Nanobody recognition of archaeal elongation factor 1-beta

The binder covers a surface of archaeal elongation factor 1-beta built mainly from beta strands, together with a short stretch of loop and both ends of the chain. Alanine, valine, isoleucine and methionine lie here alongside polar and charged residues. The binder is a nanobody of 124 residues, with three variable loops, CDR1 to CDR3, on a supporting framework.

Target sequence: MGAVAVILRVMPESPEVDIEALKAAIREKIPGVSDMRDEPIGFGLVALKVATVIQDEEGATDGIESQFLDIPGVDRAEIVDLSRMI

Starting nanobody: QVQLQESGGGLVQAGGSLRLSCTTSGFTVVIAVTSWFRQAPGEEREFVGAIWENTGSIDYADSVKGRFTISRDNAKNTFYLQMNSLKTEDTAVYYCAKLDIYSSGGDFKISIYWGQGTQVTVSS

The two are predicted to dock like this:
Amino acid sequence: MGAVAVILRVMPESPEVDIEALKAAIREKIPGVSDMRDEPIGFGLVALKVATVIQDEEGATDGIESQFLDIPGVDRAEIVDLSRMI
Amino acid sequence: QVQLQESGGGLVQAGGSLRLSCTTSGFTVVIAVTSWFRQAPGEEREFVGAIWENTGSIDYADSVKGRFTISRDNAKNTFYLQMNSLKTEDTAVYYCAKLDIYSSGGDFKISIYWGQGTQVTVSS
Repeated sequence: MGAVAVILRVMPESPEVDIEALKAAIREKIPGVSDMRDEPIGFGLVALKVATVIQDEEGATDGIESQFLDIPGVDRAEIVDLSRMI
Repeated sequence: QVQLQESGGGLVQAGGSLRLSCTTSGFTVVIAVTSWFRQAPGEEREFVGAIWENTGSIDYADSVKGRFTISRDNAKNTFYLQMNSLKTEDTAVYYCAKLDIYSSGGDFKISIYWGQGTQVTVSS
């Protein structure tokens, strides 16, 4: 199978979450991270846009949101865009 | 506009070798994956192999492992597929493809670019 690119929006639990520490944890735990960008939301809260490229295997995208939720400080993670190289 | 051009295809006897080239022109973006695909008449397009730009890791389809090698020459913006020990079942149009991820206005965009293809014909 080829590649699948996945863009996720990651919401921290609170404005007190250290965004730079969260980025480091994401790079360490999430396979295929290509880039990350801050998305200020207001009221001190900053979401992260995370770009990943992973192998397009059965269930590959099903597990990715759960991997983010296992990272301390993450409230939500959702796929906002996905494209398969086929 | 990003353009991909394959070359190096042709007719070769079984057991022979060919080297395909894929040259990129146009603007440069962050490329995440560069890959080869192939399609035989009446068949679906099939993954052949890819390089993962972040890690430099190279992956191959099982049907070509040990026979095909992917490499690149960054100075020439050229991506290669060295095909050895060719079999008649390797007969196909071979396509170069690139997946990139581009940041615009705080959002990411995913683009996939395909070349026109180059014919490889392996005779018995």

All structures are models, and every effect on binding is computed from them rather than measured. Numbering runs sequentially along each chain and follows no antibody scheme. Each mutant carries substitutions in the binder and is compared with the incumbent, the best design so far, from which it is made.

1. W to F at position 52 in CDR2, with I to N at position 112 in CDR3, is predicted to strengthen binding. The smaller ring still covers target A3, V53, I54 and Q55. N112 keeps the isoleucine's contact with target M85 and adds hydrogen bonds to S83 and the R84 backbone. CDR1 also gains contacts, while binder D59 loses its hydrogen bond to target Q55. Neither substitution can be credited alone, and both are carried forward.

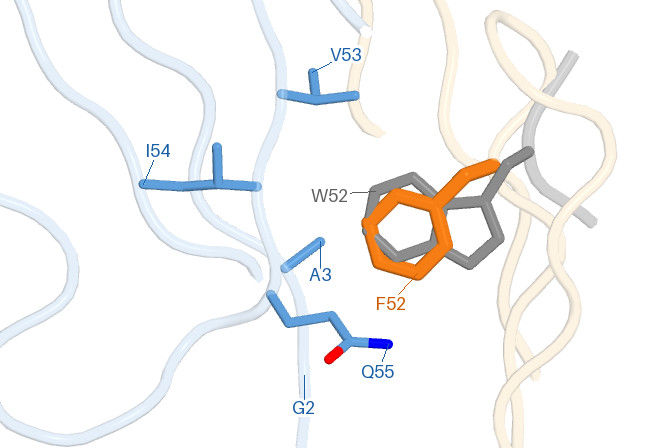
W to F at position 52, with the old side chain gray, the new one orange, and target G2, A3, V53, I54 and Q55 blue. The close-ups each come from a single predicted structure, whose polar contacts are dashed; some don't hold up in repeat predictions, and the text doesn't count them.

2. D to K at position 59 in CDR2 ranks worse. The aspartate only grazes target M1 and Q55. Lysine rests against Q55, but binder I31, N54 and I101 each lose contact elsewhere, which may outweigh the gain. The incumbent stays.

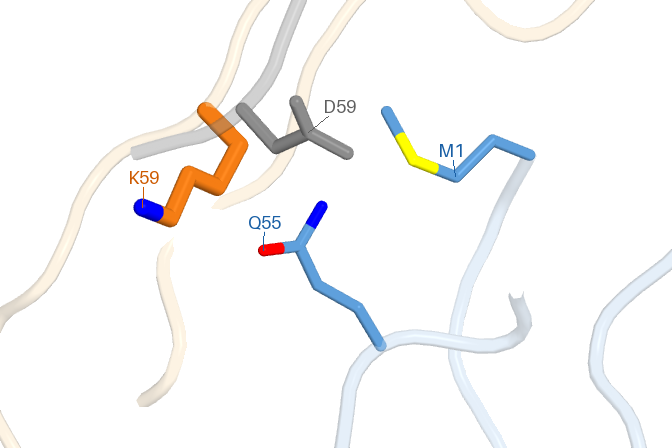
D to K at position 59, beside target M1 and Q55.

3. With K to S at position 98 in CDR3, predicted binding is weaker. Both side chains merely skim target M85, so the effect is probably indirect: CDR1 contacts shift, with binder A32 reaching target V53 while binder V30 and I31 lose contacts. Lysine is retained.

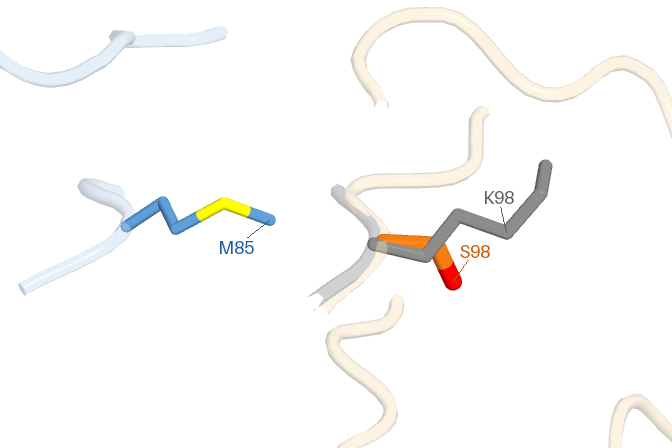
K to S at position 98, near target M85.

4. I to M at position 101 in CDR3 is predicted to be severely damaging. Isoleucine sits against target A5, A51 and T52, whereas the mutant cannot be placed reliably on the target. A longer, more flexible chain may suit this patch poorly, but there are no dependable contacts to confirm it. Isoleucine stays.

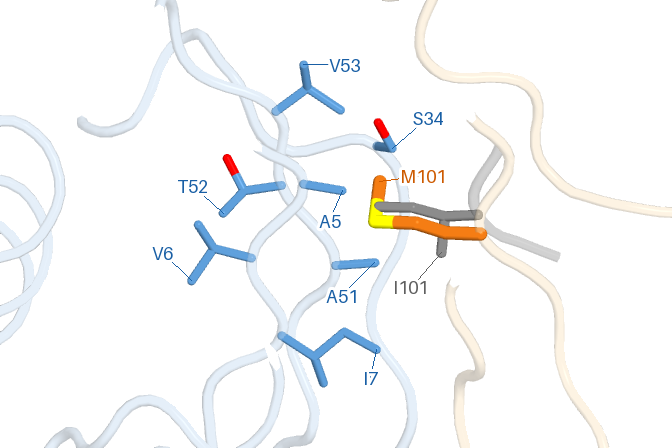
I to M at position 101, with target A5, I7, A51, T52 and V53.

5. F to Y at position 108 in CDR3 ranks better. The ring still lies against target I7, D35, R37, K49 and A51, and the residue now hydrogen bonds to D35 and the M36 backbone. The hydroxyl apparently finds polar partners while preserving most of the packing. This mutant becomes the incumbent.

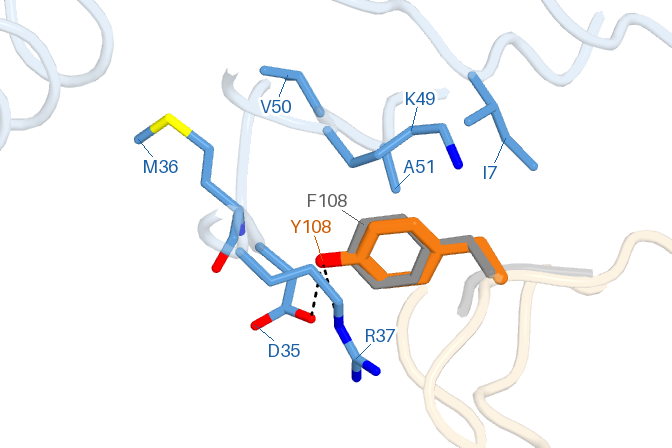
F to Y at position 108, among target I7, D35, M36, R37, K49 and A51.

6. Together, F to W at position 52, N to K at position 54 and I to V at position 101 rank far worse. Tryptophan meets the same target residues as phenylalanine. In CDR2, lysine trades the asparagine's hydrogen bonds to the target backbone at G32 and V53 for bonding at S34, while valine loosens the contact with target A5, A51 and V53. Either loss could contribute, and none of the substitutions is kept.

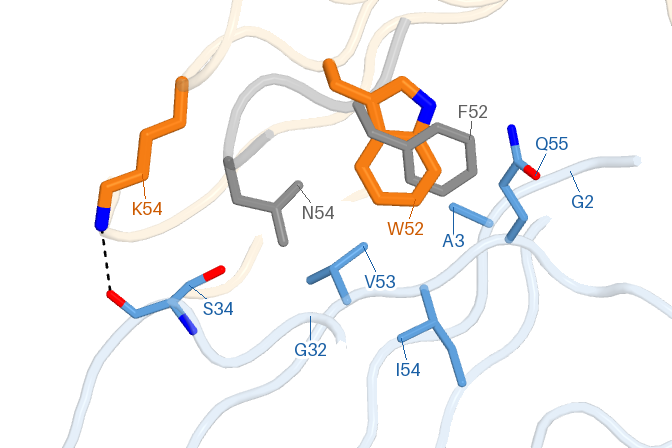
F to W at position 52 and N to K at position 54, with target A3, G32, S34, V53 and Q55.

7. Alone, I to V at position 101 is predicted to weaken binding. One carbon shorter, valine scarcely reaches target A5, A51 and V53, which suggests an underfilled site. The penalty is smaller than in the preceding mutant, implying that the CDR2 changes there carry a cost of their own. The incumbent stands.

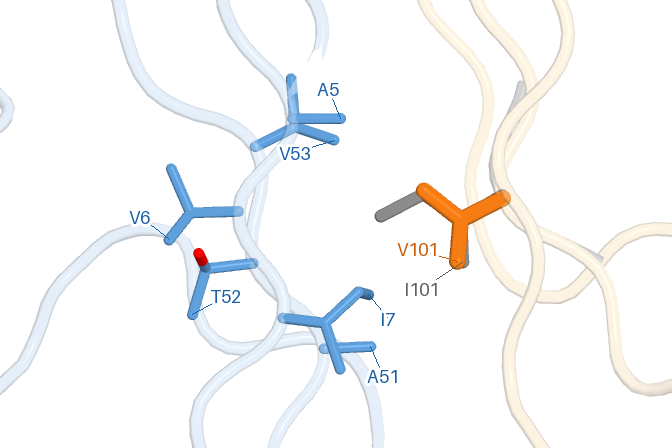
I to V at position 101, facing target A5, I7, A51 and V53.

8. Combining I to T at position 31 in CDR1 with N to R at position 54 makes predicted binding much weaker. Threonine gives up the isoleucine's hold on target S34, A51, T52 and V53. Arginine replaces the asparagine's hydrogen bonds with bonding to the backbone of target V33 and touches S34, but brings its positive charge near target R27. Lost packing and repulsion are both plausible causes, and the pair is dropped.

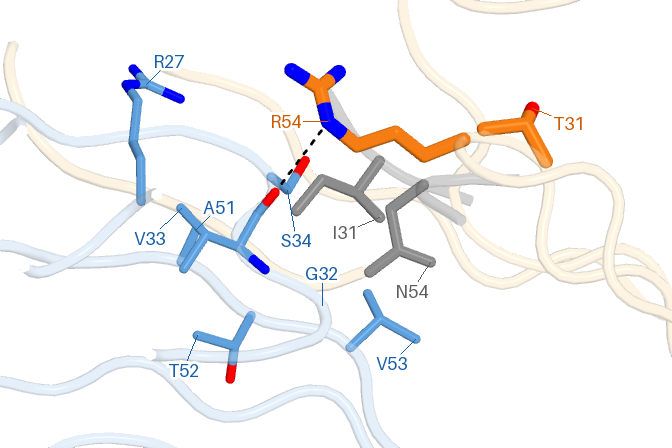
N to R at position 54 and I to T at position 31, with target R27, G32, V33, S34 and V53.

9. V to N at position 30 in CDR1 ranks far worse. Valine leans on target D35, while asparagine finds no lasting partner. Neighbouring binder I31 also comes away from target A51, T52 and V53, a loss that new contacts elsewhere seem unable to offset. The valine may help position the loop, and it stays.

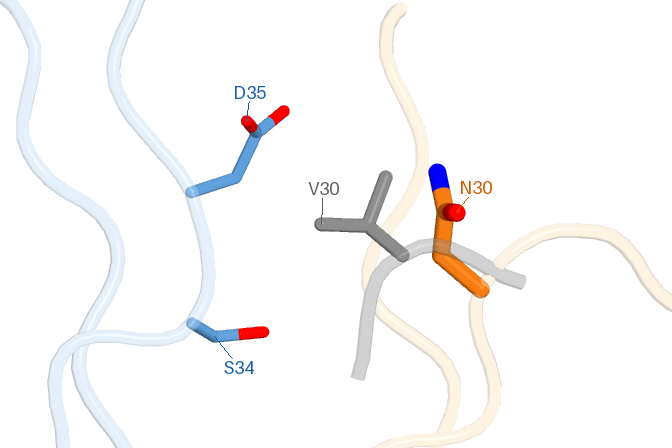
V to N at position 30, beside target S34 and D35.

10. I to F at position 31 is predicted to weaken binding greatly. The ring keeps target S34 and V53 but loses A51 and T52, and binder N112 slips off target M85. Hydrophobicity alone seems insufficient without the branched shape, and isoleucine remains.

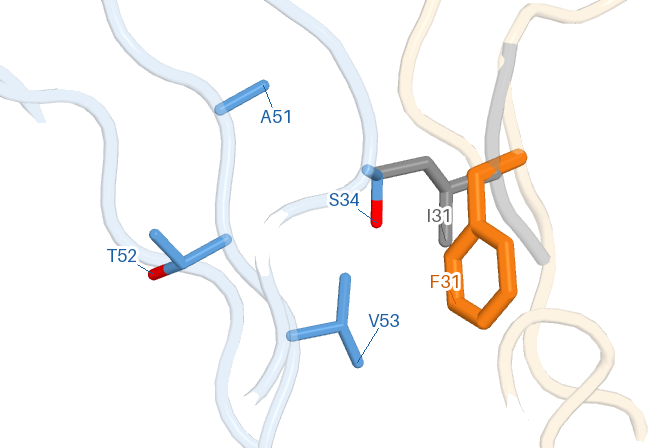
I to F at position 31, with target S34, A51, T52 and V53.

11. Y to W at position 108 is predicted to be damaging. Tryptophan covers the same target residues as the original phenylalanine and likewise lacks the hydrogen bonds to target D35 and M36. This suggests that the hydroxyl matters more than ring area. Tyrosine is kept.

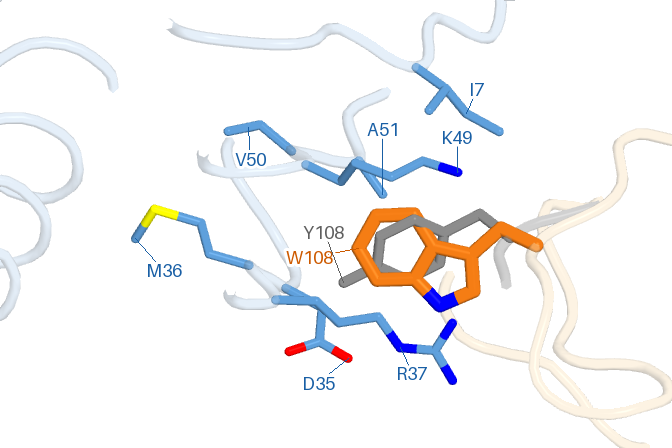
Y to W at position 108, among target I7, D35, M36, R37, K49 and A51.

12. S to F at position 57 in CDR2 ranks worse. Serine hardly reaches target Q55, and phenylalanine settles against it, so the contacts do not explain the decline. The incumbent is unchanged.

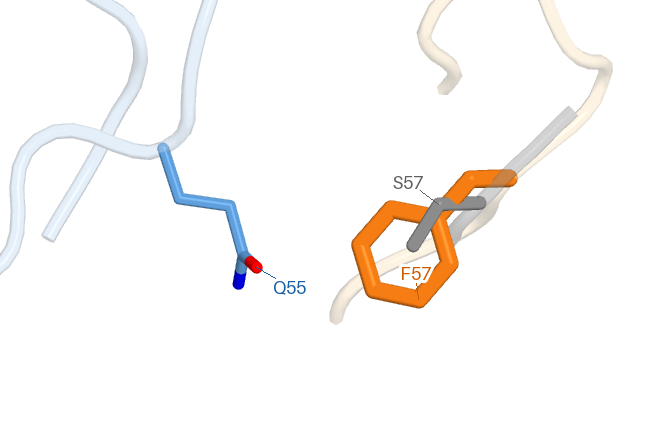
S to F at position 57, next to target Q55.

13. V to S at position 29, S to V at position 103 and S to V at position 104 are jointly predicted to be advantageous. Position 29 in CDR1 and position 104 in CDR3 have no persistent target partner before or after. At position 103, a hydrogen bond to target R37 gives way to packing against it. Binder I101 gains target I7 and binder Y108 bonds to the target D35 backbone, while binder I31 leaves target T52 and binder D107 loses its salt bridge with target K49. CDR3 may seat better, though no single cause is isolated. All three substitutions pass into the incumbent.

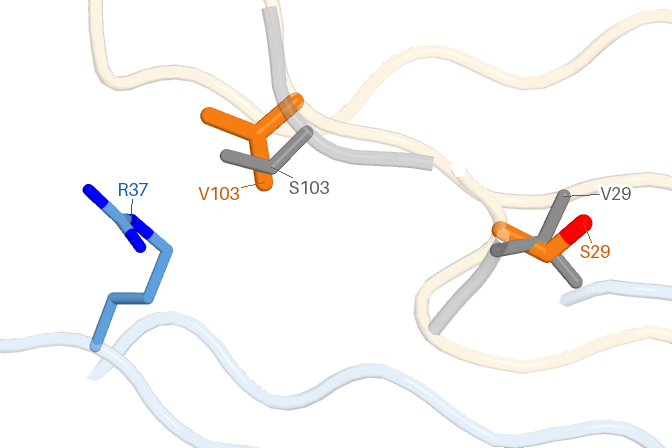
S to V at position 103 and V to S at position 29, with target R37.

14. F to Y at position 52 is predicted to be tolerated, ranking about the same. Tyrosine gains a hydrogen bond to the backbone of target G2 and loses contact with V53, changes that may cancel. The incumbent keeps phenylalanine.

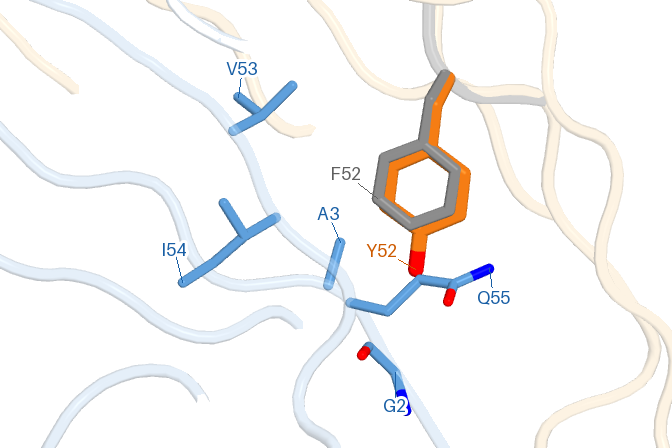
F to Y at position 52, beside target G2, A3, V53, I54 and Q55.

15. After I to W at position 31, A to W at position 97 and L to M at position 99, predicted binding is far weaker. W31 exchanges target A51 for S34. In CDR3, W97 adds target I86 to the alanine's contact with M85, while M99 gains target R84 but abandons the leucine's contacts with A3, V4 and A5. The added bulk may lift the binder from that first strand, although the effects cannot be separated. The mutant is discarded.

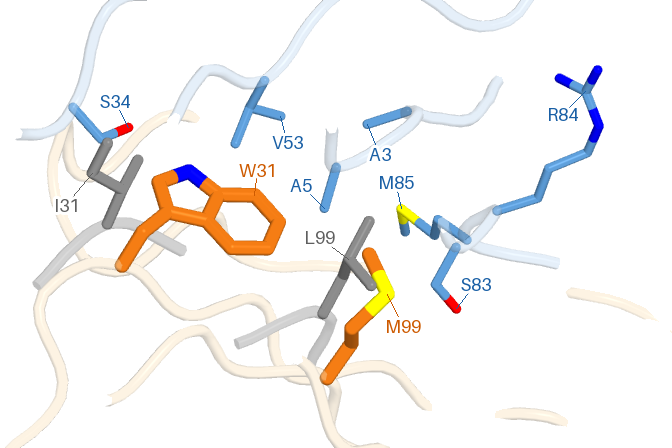
L to M at position 99 and I to W at position 31, with target A3, A5, S34, V53, S83 and M85.

16. The mutant with I to W at position 101, D to Y at position 107 and I to S at position 110, all in CDR3, ranks far worse. In the incumbent both isoleucines cover target A5 and I7, with I110 extending to target D81, L82 and S83, while D107 only brushes target K49. The mutant yields no trustworthy bound structure, so crowding at 101 and lost packing at 110 remain conjecture. Nothing is carried forward.

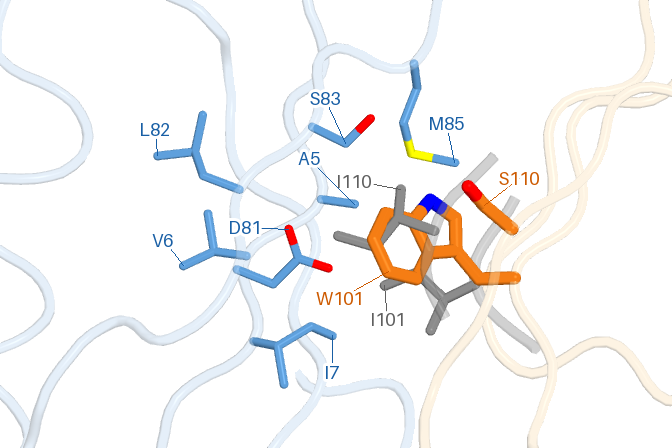
I to W at position 101 and I to S at position 110, with target A5, I7, D81, L82 and S83.

17. F to W at position 52, V to R at position 104 and Y to F at position 108 are together predicted to be highly damaging. W52 loses target I54, and position 104 still has no settled partner. F108 forfeits the hydrogen bonds to target D35 and M36, and binder N54 loses its packing with target G32 and its bond to V53. The missing hydroxyl probably contributes, given mutant 5, but need not explain the whole drop. The incumbent holds.

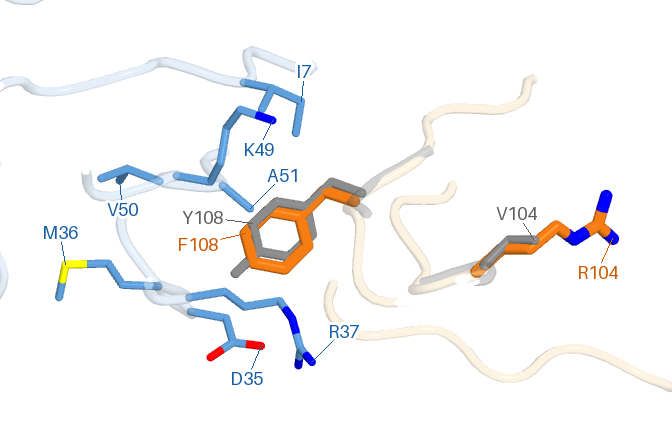
Y to F at position 108 and V to R at position 104, with target I7, D35, M36, R37 and K49.

The best design overall is mutant 13, which ranks far better than the starting nanobody and has a confidently modelled interface. It differs from the start in carrying S29, F52, V103, V104, Y108 and N112.

Final sequence: QVQLQESGGGLVQAGGSLRLSCTTSGFTSVIAVTSWFRQAPGEEREFVGAIFENTGSIDYADSVKGRFTISRDNAKNTFYLQMNSLKTEDTAVYYCAKLDIYVVGGDYKISNYWGQGTQVTVSS

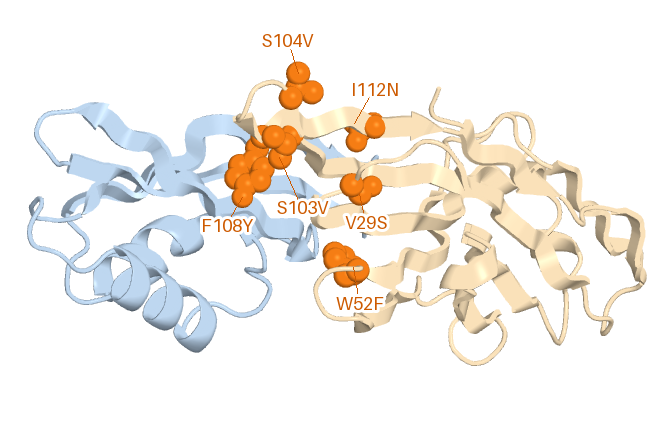
The final complex, with the target pale blue, the binder pale orange and the side chains that differ from the start as orange spheres.

Against this target, the predictions favor branched aliphatic side chains over the strands: binder V30, I31 and I101, with L99 and I110 supported less directly, by their contacts and by combined mutants. Position 108 does best as tyrosine, pairing broad ring contact with hydrogen bonds to target D35 and M36, while position 52 accepts phenylalanine or tyrosine. Asparagines at binder positions 54 and 112 bond to the target backbone, though neither is tested alone. Binder framework residues F37, R45, F47 and W114, never varied, cover the target's chain ends.

The predictions disfavor shortening or lengthening binder I101, aromatic bulk at position 31, polar replacements at 30 or 31, and loss of the hydroxyl at 108. Both mutants with a positive residue at 54 fare poorly, although each carries other changes. Even binder S57, D59 and K98, which scarcely meet the target, rank better than the replacements tried, so a light contact does not mean that a position is free to change.